Researcher: The target is a carrier domain-containing protein from Actinomycetes, possibly just one domain of it.

Its sequence: MNRREIAAIVRARIGELLDDARDIGDRDILSHHGLNSLLSVELTLRIEEEFDIAFEDDELNFENFETLQSITDLVAGKVSVHG

The starting minibinder, 94 residues long: SLRGRKKRILEQLAEHLSKYASGENMAKALAILDKINKAEPMEEQLDLTKELQVVADEVLATAGLTEAETKEADSGIMHLQHALIKTIMAMDAQ

Co-folded model of the target and the binder:
């Protein structure tokens, strides 16, 4: 699975939680678009299920979940471990 | 044990929130944490975690934190809530 495919899936999962993720740029701050603490926990659970990954405690922070780009980079790193 | 892990996570949440909360908000948080500790049905516990998150957001909004301080405090809550929810789900799967 390439990075572009990962980003598309992540955007779709964010779209389930926010009204219009299509208008959010890759570097836009997600909390400014309504991704609060409650929705961030739900987002992590959906991403873990979608990609069959498990986030470490030190990965679950708002630096990593700040933007679509940062989430995509984190997921790409975890799914490519066997490469 | 999973019950021990749940209790430790609840204690960590209480400790984390106590850094920012005042009396009324802390009392609300402690009451919800106690309910989660005692509840057995998974659905009840998960509903209570949503109530806890609402109170936690109130705690941080009223603590006079900068945006950077709020982000750091929210990150602590995020990973503990994630760990709590996974522990609750694992207990139900047994």
């Amino acid at each position: 699975m390439n990075r572009r495919e990962i980003a598309a899936i992540v955007r779709a999962r964010i779209g389930e939680l926010l009204d219009d993720a299509r208008d959010i740029g890759d570097r836009d701050i997600l909390s400014h678009h309504g991704l609060n603490s409650l929705l961030s926990v739900e987002l992590t659970l959906r991403i873990e299920e979608e990609f069959d990954i498990a986030f470490e405690d030190d990965e679950l922070n708002f630096e990593n979940f700040e933007t679509l780009q940062s989430i995509t980079d984190l997921v790409a790193g975890k799914v490519s471990v066997h490469g | 044990s999973l019950r021990g892990r749940k209790k430790r996570i609840l204690e960590q949440l209480a400790e984390h929130l106590s850094k920012y909360a005042s009396g009324e908000n802390m009392a609300k948080a402690l009451a919800i944490l106690d309910k989660i500790n005692k509840a057995e049905p998974m659905e009840e516990q998960l509903d209570l975690t949503k109530e806890l998150q609402v109170v936690a957001d109130e705690v941080l909004a009223t603590a006079g934190l900068t945006e950077a301080e709020t982000k750091e405090a929210d990150s602590g809550i995020m990973h503990l809530q994630h760990a709590l929810i996974k522990t609750i789900m694992a207990m139900d799967a047994q």

What is the site like?

Modeller: It is mostly helical, with nonpolar Leu38, Val41, Leu45, Leu60, Phe62 and Phe65 among polar residues such as Ser37, Glu48 and Asn61. The binder meets it mainly with helix 4, helped by helix 3. All structures and binding outcomes here are computed, not measured.

Researcher: In the first round, does p.Gln53Phe/p.Met78Val bind more tightly than our baseline, the starting design?

Modeller: No, far less tightly, by prediction. Binder Gln53, on helix 3, rests against target Ser37 and Leu38, while Met78, on helix 4, reaches target Ser40, Leu60, Asn61, Phe62 and Phe65. Valine may be too short for that space, but the variant cannot be placed reliably, and the replacements' effects cannot be separated.

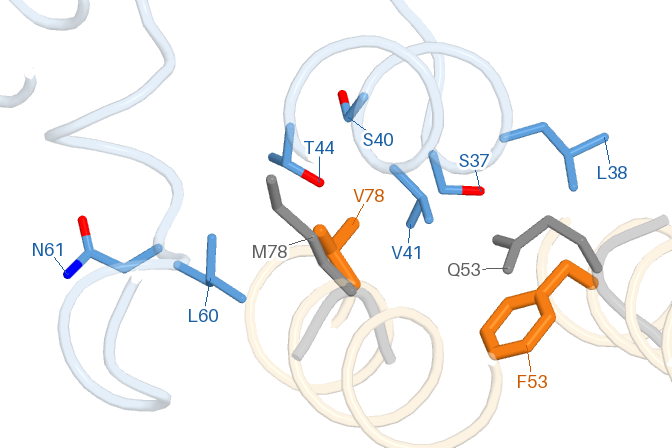
The p.Gln53Phe/p.Met78Val replacements, with old side chains gray, new ones orange, and target residues including Ser37, Leu38 and Leu60 blue. Throughout, dashed lines are the polar contacts of just the one model drawn; some don't hold up in repeat predictions, and the text doesn't count them.

Researcher: Is p.Lys86Phe a stronger binder?

Modeller: No, it is predicted to be much weaker. Binder Lys86, on helix 4, forms a salt bridge with target Glu48, which uncharged phenylalanine cannot do. That may be the cost, though there is no dependable model of the new contacts.

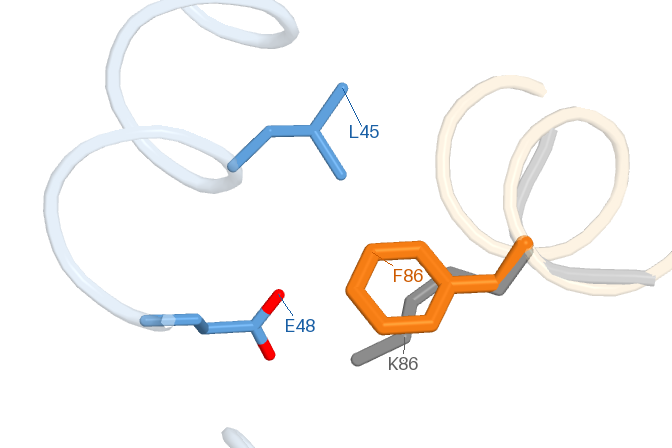
The p.Lys86Phe variant overlaid on the earlier pose, beside target Leu45 and Glu48.

Researcher: Could p.His82Tyr weaken the interaction?

Modeller: Unlikely; it is expected to strengthen it, and becomes the baseline. On binder helix 4, histidine touches target Glu48 and Leu60 and hydrogen-bonds to Glu48. Tyrosine keeps all that and also reaches target Val41, Thr44 and Leu45. Its larger ring probably covers more nonpolar surface while still offering a polar group.

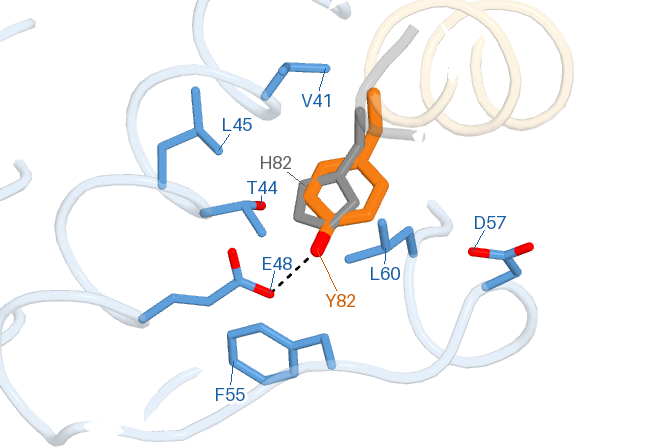
The p.His82Tyr replacement among target Val41, Thr44, Leu45, Glu48 and Leu60.

Researcher: Where does p.Gln53Ala land relative to that baseline?

Modeller: Far below it in predicted binding. Binder Gln53 leans on target Leu38, and alanine's methyl group may be too small to reach it. The variant's placement is too uncertain to confirm this.

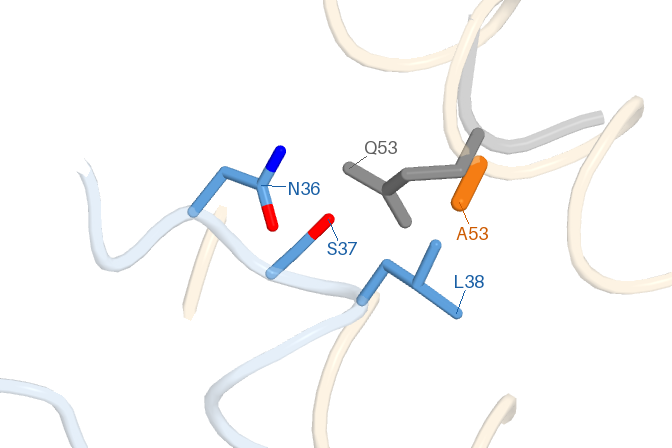
The p.Gln53Ala replacement near target Asn36, Ser37 and Leu38.

Researcher: Is p.Asp74Ile a gain or a loss for binding?

Modeller: A large predicted gain, so it is carried forward. Binder Asp74, on helix 4, lies against target Phe62 and hydrogen-bonds to Ser37 through both side chain and backbone. Isoleucine keeps the backbone bond and the Phe62 contact. A nonpolar side chain plausibly suits that aromatic neighbour better than a charge does. Elsewhere, binder Tyr82 gains a hydrogen bond to the target's Phe55 backbone, while binder Lys71 loses its salt bridge with target Glu66.

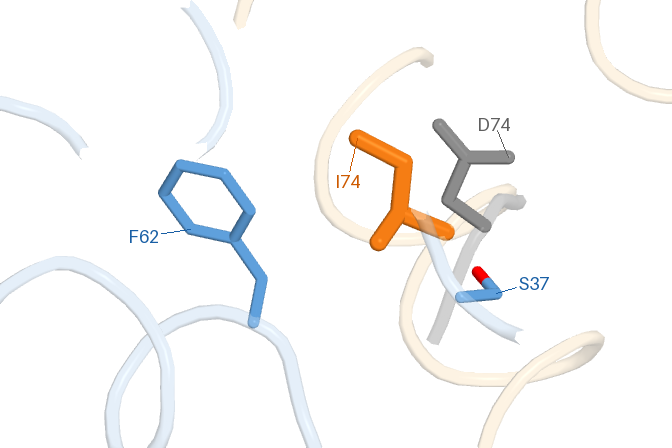
The p.Asp74Ile replacement with target Ser37 and Phe62.

Researcher: Does p.Gln53Thr/p.Met78Ser bind more tightly than the baseline?

Modeller: No, the prediction is far looser binding. Binder Gln53 now sits along target Asn36, Ser37 and Leu38, hydrogen-bonding to the Leu38 backbone, and binder Met78 has target Leu60 and Phe65 among its neighbours. Both replacements shorten the side chain and may leave gaps, but no trustworthy arrangement emerges, and neither can be singled out.

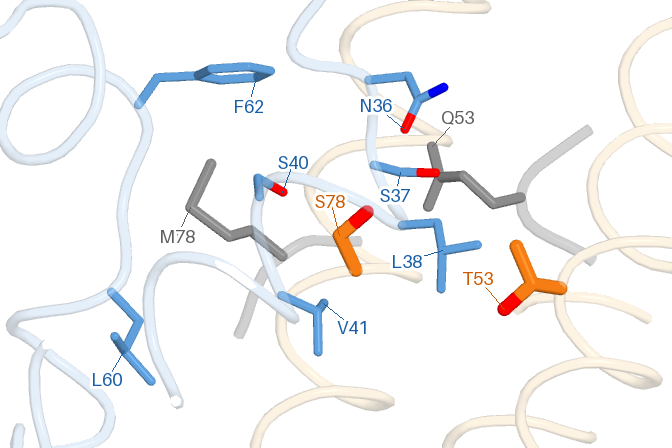
The p.Gln53Thr/p.Met78Ser replacements near target Ser37, Leu38, Ser40 and Leu60.

Researcher: Is p.Ser75Thr/p.Ile77Leu a stronger binder?

Modeller: Yes, stronger as modelled, and both helix 4 replacements join the baseline. Like serine, binder Thr75 touches target Asn61 and hydrogen-bonds to the Phe62 backbone. Like isoleucine, binder Leu77 meets target Ser37. Hydrogen bonds shift elsewhere: binder Gln53 gains one to target Ser37, and binder His79 one to the target's Asp57 backbone, while the Ile74 backbone bond and Tyr82's bond to target Phe55 disappear. A subtly better fit may be responsible, with credit belonging to the pair.

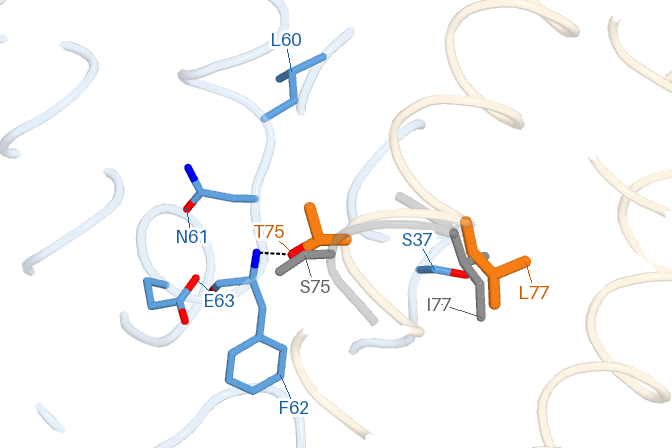
The p.Ser75Thr/p.Ile77Leu replacements beside target Ser37, Asn61 and Phe62.

Researcher: Could p.Lys71Tyr/p.Leu77Ser weaken the interaction?

Modeller: Yes, it is expected to weaken it greatly. On helix 4, binder Lys71 rests on target Phe62, and Leu77 on target Ser37. Tyrosine adds bulk and removes a charge, while serine gives up nonpolar surface and favors helices less. Either could matter, and the variant's position on the target is unresolved.

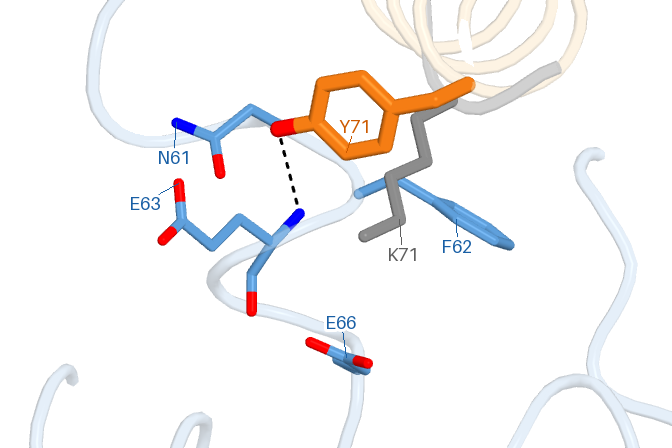
The p.Lys71Tyr replacement near target Phe62, Glu63 and Glu66.

Researcher: Where does p.Thr75Tyr land?

Modeller: Far below the baseline, by prediction. Tyrosine still touches target Asn61 and now lies against Phe62 and Phe65, with the hydrogen bond moving from the Phe62 backbone to that of Phe65. However, binder Ile74, Leu77 and Met78 lose contact with target Phe62, Ser37 and Leu60, respectively. The big ring seems to make its contacts at its neighbours' expense.

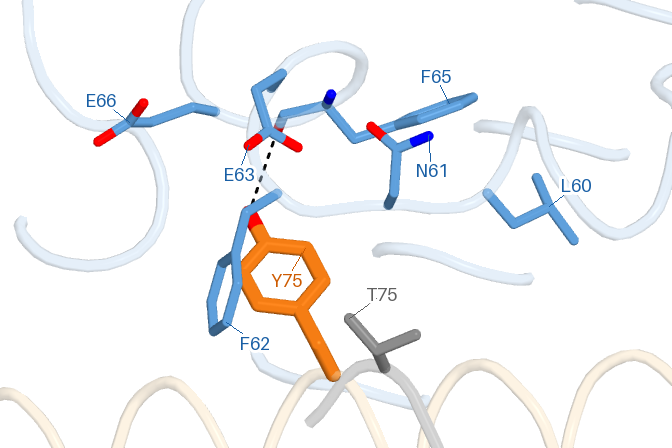
The p.Thr75Tyr replacement with target Asn61, Phe62 and Phe65.

Researcher: Would you call p.Gln81Tyr a gain or a loss?

Modeller: Seemingly neither; predicted binding is similar, so the baseline stays. Binder Gln81, on helix 4, touches target Ser37 and Leu38, hydrogen-bonding to Ser37 and the Leu38 backbone. Tyrosine gives up those bonds but still touches both residues and extends to target Val41. Added nonpolar contact may offset the polar loss.

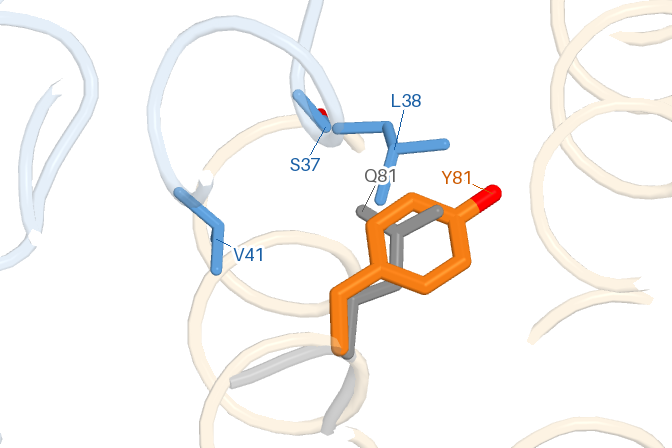
The p.Gln81Tyr replacement beside target Ser37, Leu38 and Val41.

Researcher: Does p.Gln53Tyr/p.Thr75Asn bind more tightly?

Modeller: No, much less tightly in the predictions. Binder Tyr53 keeps only the contact with target Leu38, losing glutamine's contact with Asn36 and its hydrogen bonds to Ser37 and the Leu38 backbone. Binder Asn75 retains threonine's bond to the target's Phe62 backbone but leaves Asn61. Binder Leu77, Met78 and Gln81 also stop packing against target Ser37. Either replacement could contribute.

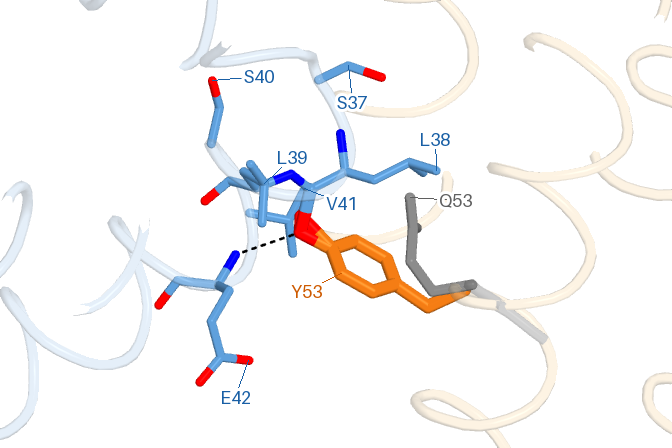
The p.Gln53Tyr replacement, with the old binder overlaid on the new pose, near target Ser37, Leu38 and Val41.

Researcher: Is p.Gln53Ile a stronger binder?

Modeller: No, it is computed to be far weaker. Isoleucine touches target Ser37 and Leu38, but its side chain cannot make glutamine's hydrogen bonds. Binder Ile74 and Leu77 also come away from target Ser37. As a lone replacement, it suggests that nonpolar contact is a poor substitute for the amide here.

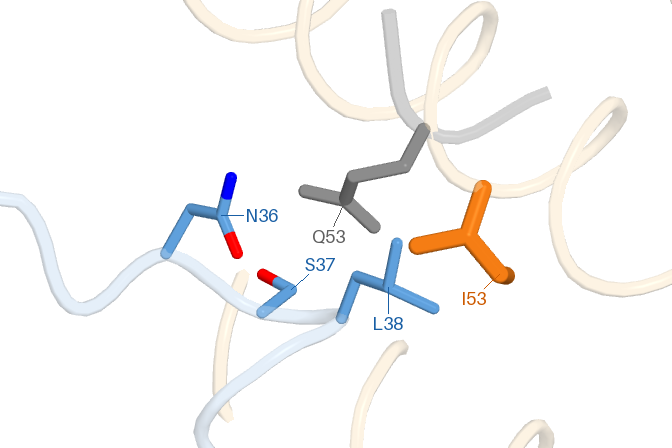
The p.Gln53Ile replacement with target Asn36, Ser37 and Leu38.

Researcher: Could p.Gln81Glu weaken the interaction?

Modeller: Unlikely; it is expected to stay similar, and the baseline keeps Gln81. Glutamate preserves the hydrogen bonds to target Ser37 and the Leu38 backbone and still rests on Leu38, although binder Gln53 loses its own bond to that backbone. Similar shape and the ability to accept hydrogen bonds probably explain the tolerance.

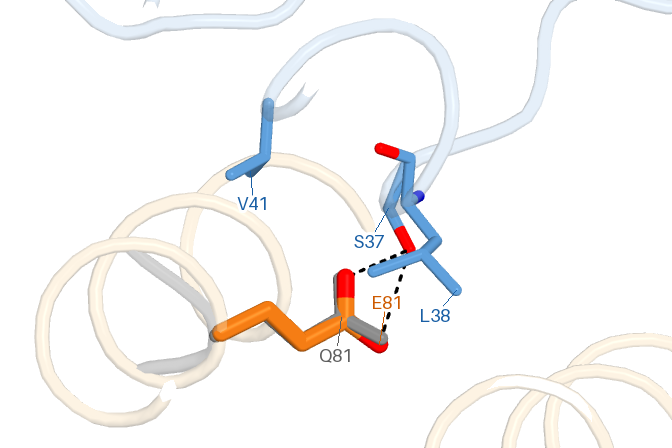
The p.Gln81Glu replacement near target Ser37, Leu38 and Val41.

Researcher: Where does p.Met78Gln/p.Tyr82Lys land relative to the baseline?

Modeller: Far below it in modelled binding. Binder Met78 and Tyr82 together cover target Val41, Leu45, Leu60 and Phe65. An amide and a charged amine would probably suit that oily surface poorly. This round yields no credible bound structure, however, and cannot apportion the loss.

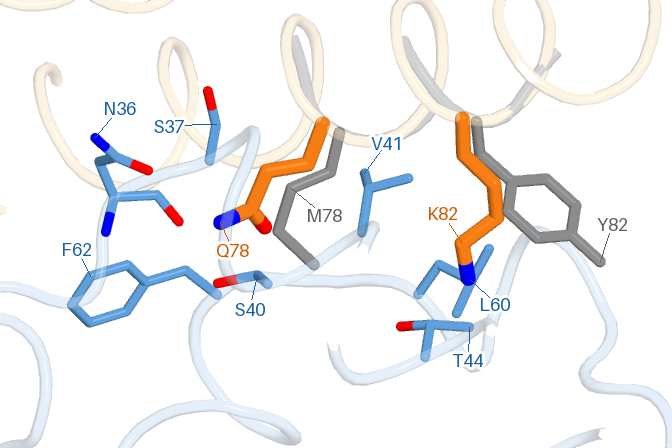
The p.Met78Gln/p.Tyr82Lys variant overlaid on the earlier pose, near target Ser40, Val41, Thr44 and Leu60.

Researcher: Is p.Gln53Trp a gain or a loss, in your view?

Modeller: A large predicted loss. Tryptophan touches only target Leu38 and makes none of glutamine's hydrogen bonds. Binder Lys50 also loses target Leu38, while target Ser37 loses its contact with binder Ile74 and its hydrogen bond with binder Gln81. The bulky ring may disturb the whole neighbourhood.

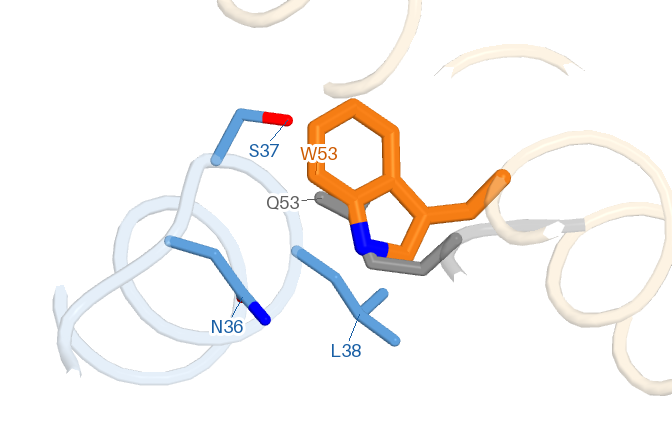
The p.Gln53Trp replacement beside target Asn36, Ser37 and Leu38.

Researcher: Does p.Lys71Ala/p.Tyr82Ile bind more tightly than the baseline?

Modeller: No, far less tightly, as modelled. Binder Ala71 still touches target Phe62, as lysine does. Binder Ile82 keeps target Val41 and Thr44 but loses Leu45, Leu60 and Glu48, hydrogen bond included. Binder Gln53 also loses its hydrogen bonds to the target. The reduced reach at position 82 is a plausible cause, though this round does not isolate it.

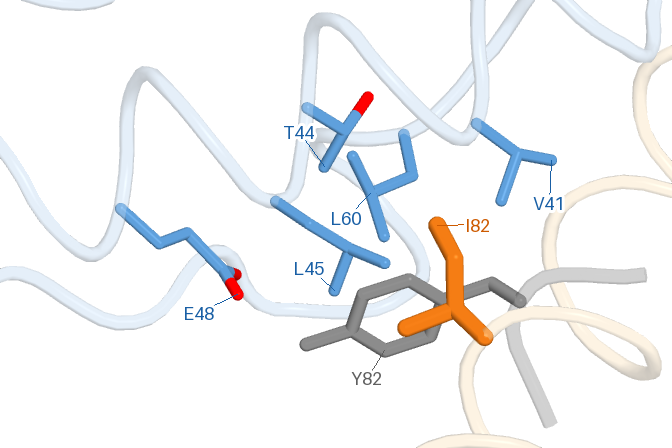
The p.Tyr82Ile replacement among target Val41, Thr44, Leu45, Glu48 and Leu60.

Researcher: Which design ranks highest overall?

Modeller: The one carrying p.Asp74Ile/p.Ser75Thr/p.Ile77Leu/p.His82Tyr. It is predicted to bind far better than the start, and its interface is modelled with confidence.

Its sequence: SLRGRKKRILEQLAEHLSKYASGENMAKALAILDKINKAEPMEEQLDLTKELQVVADEVLATAGLTEAETKEAITGLMHLQYALIKTIMAMDAQ

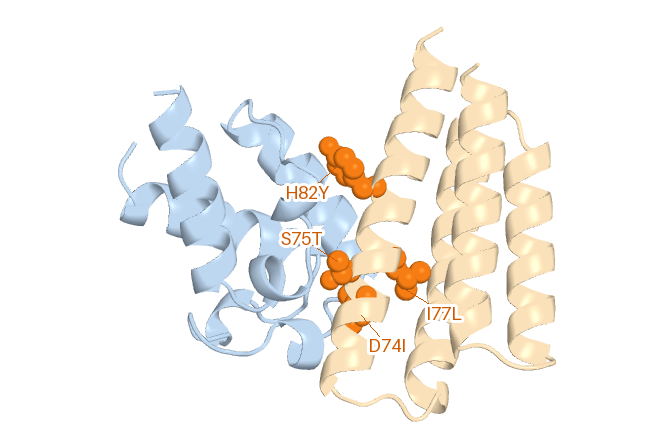
The whole final complex, with the target pale blue, the binder pale orange and side chains that differ from the start as orange spheres.

Researcher: What does this target want from a binder?

Modeller: The predictions favor a largely nonpolar face on helix 4, supported by well-placed hydrogen bonds. That means isoleucine over aspartate at binder position 74, against target Phe62, and tyrosine at 82, spanning target Val41, Leu45 and Leu60 while bonding to Glu48. Long, nonpolar Met78 appears to suit the space between, although it is only ever replaced alongside another residue.

They also favor a small hydroxyl side chain at binder position 75, with threonine best when paired with Leu77, and lysine over phenylalanine at 86. On helix 3, they favor Gln53, whose amide can bond to target Ser37 and the Leu38 backbone. Binder position 81 is more forgiving, accepting glutamine, glutamate or tyrosine about equally.

The changes they disfavor in the binder are small, nonpolar or aromatic substitutes for Gln53, a bulky ring at 75 and, on the less direct evidence of paired replacements, shorter or more polar side chains at 77, 78 and 82.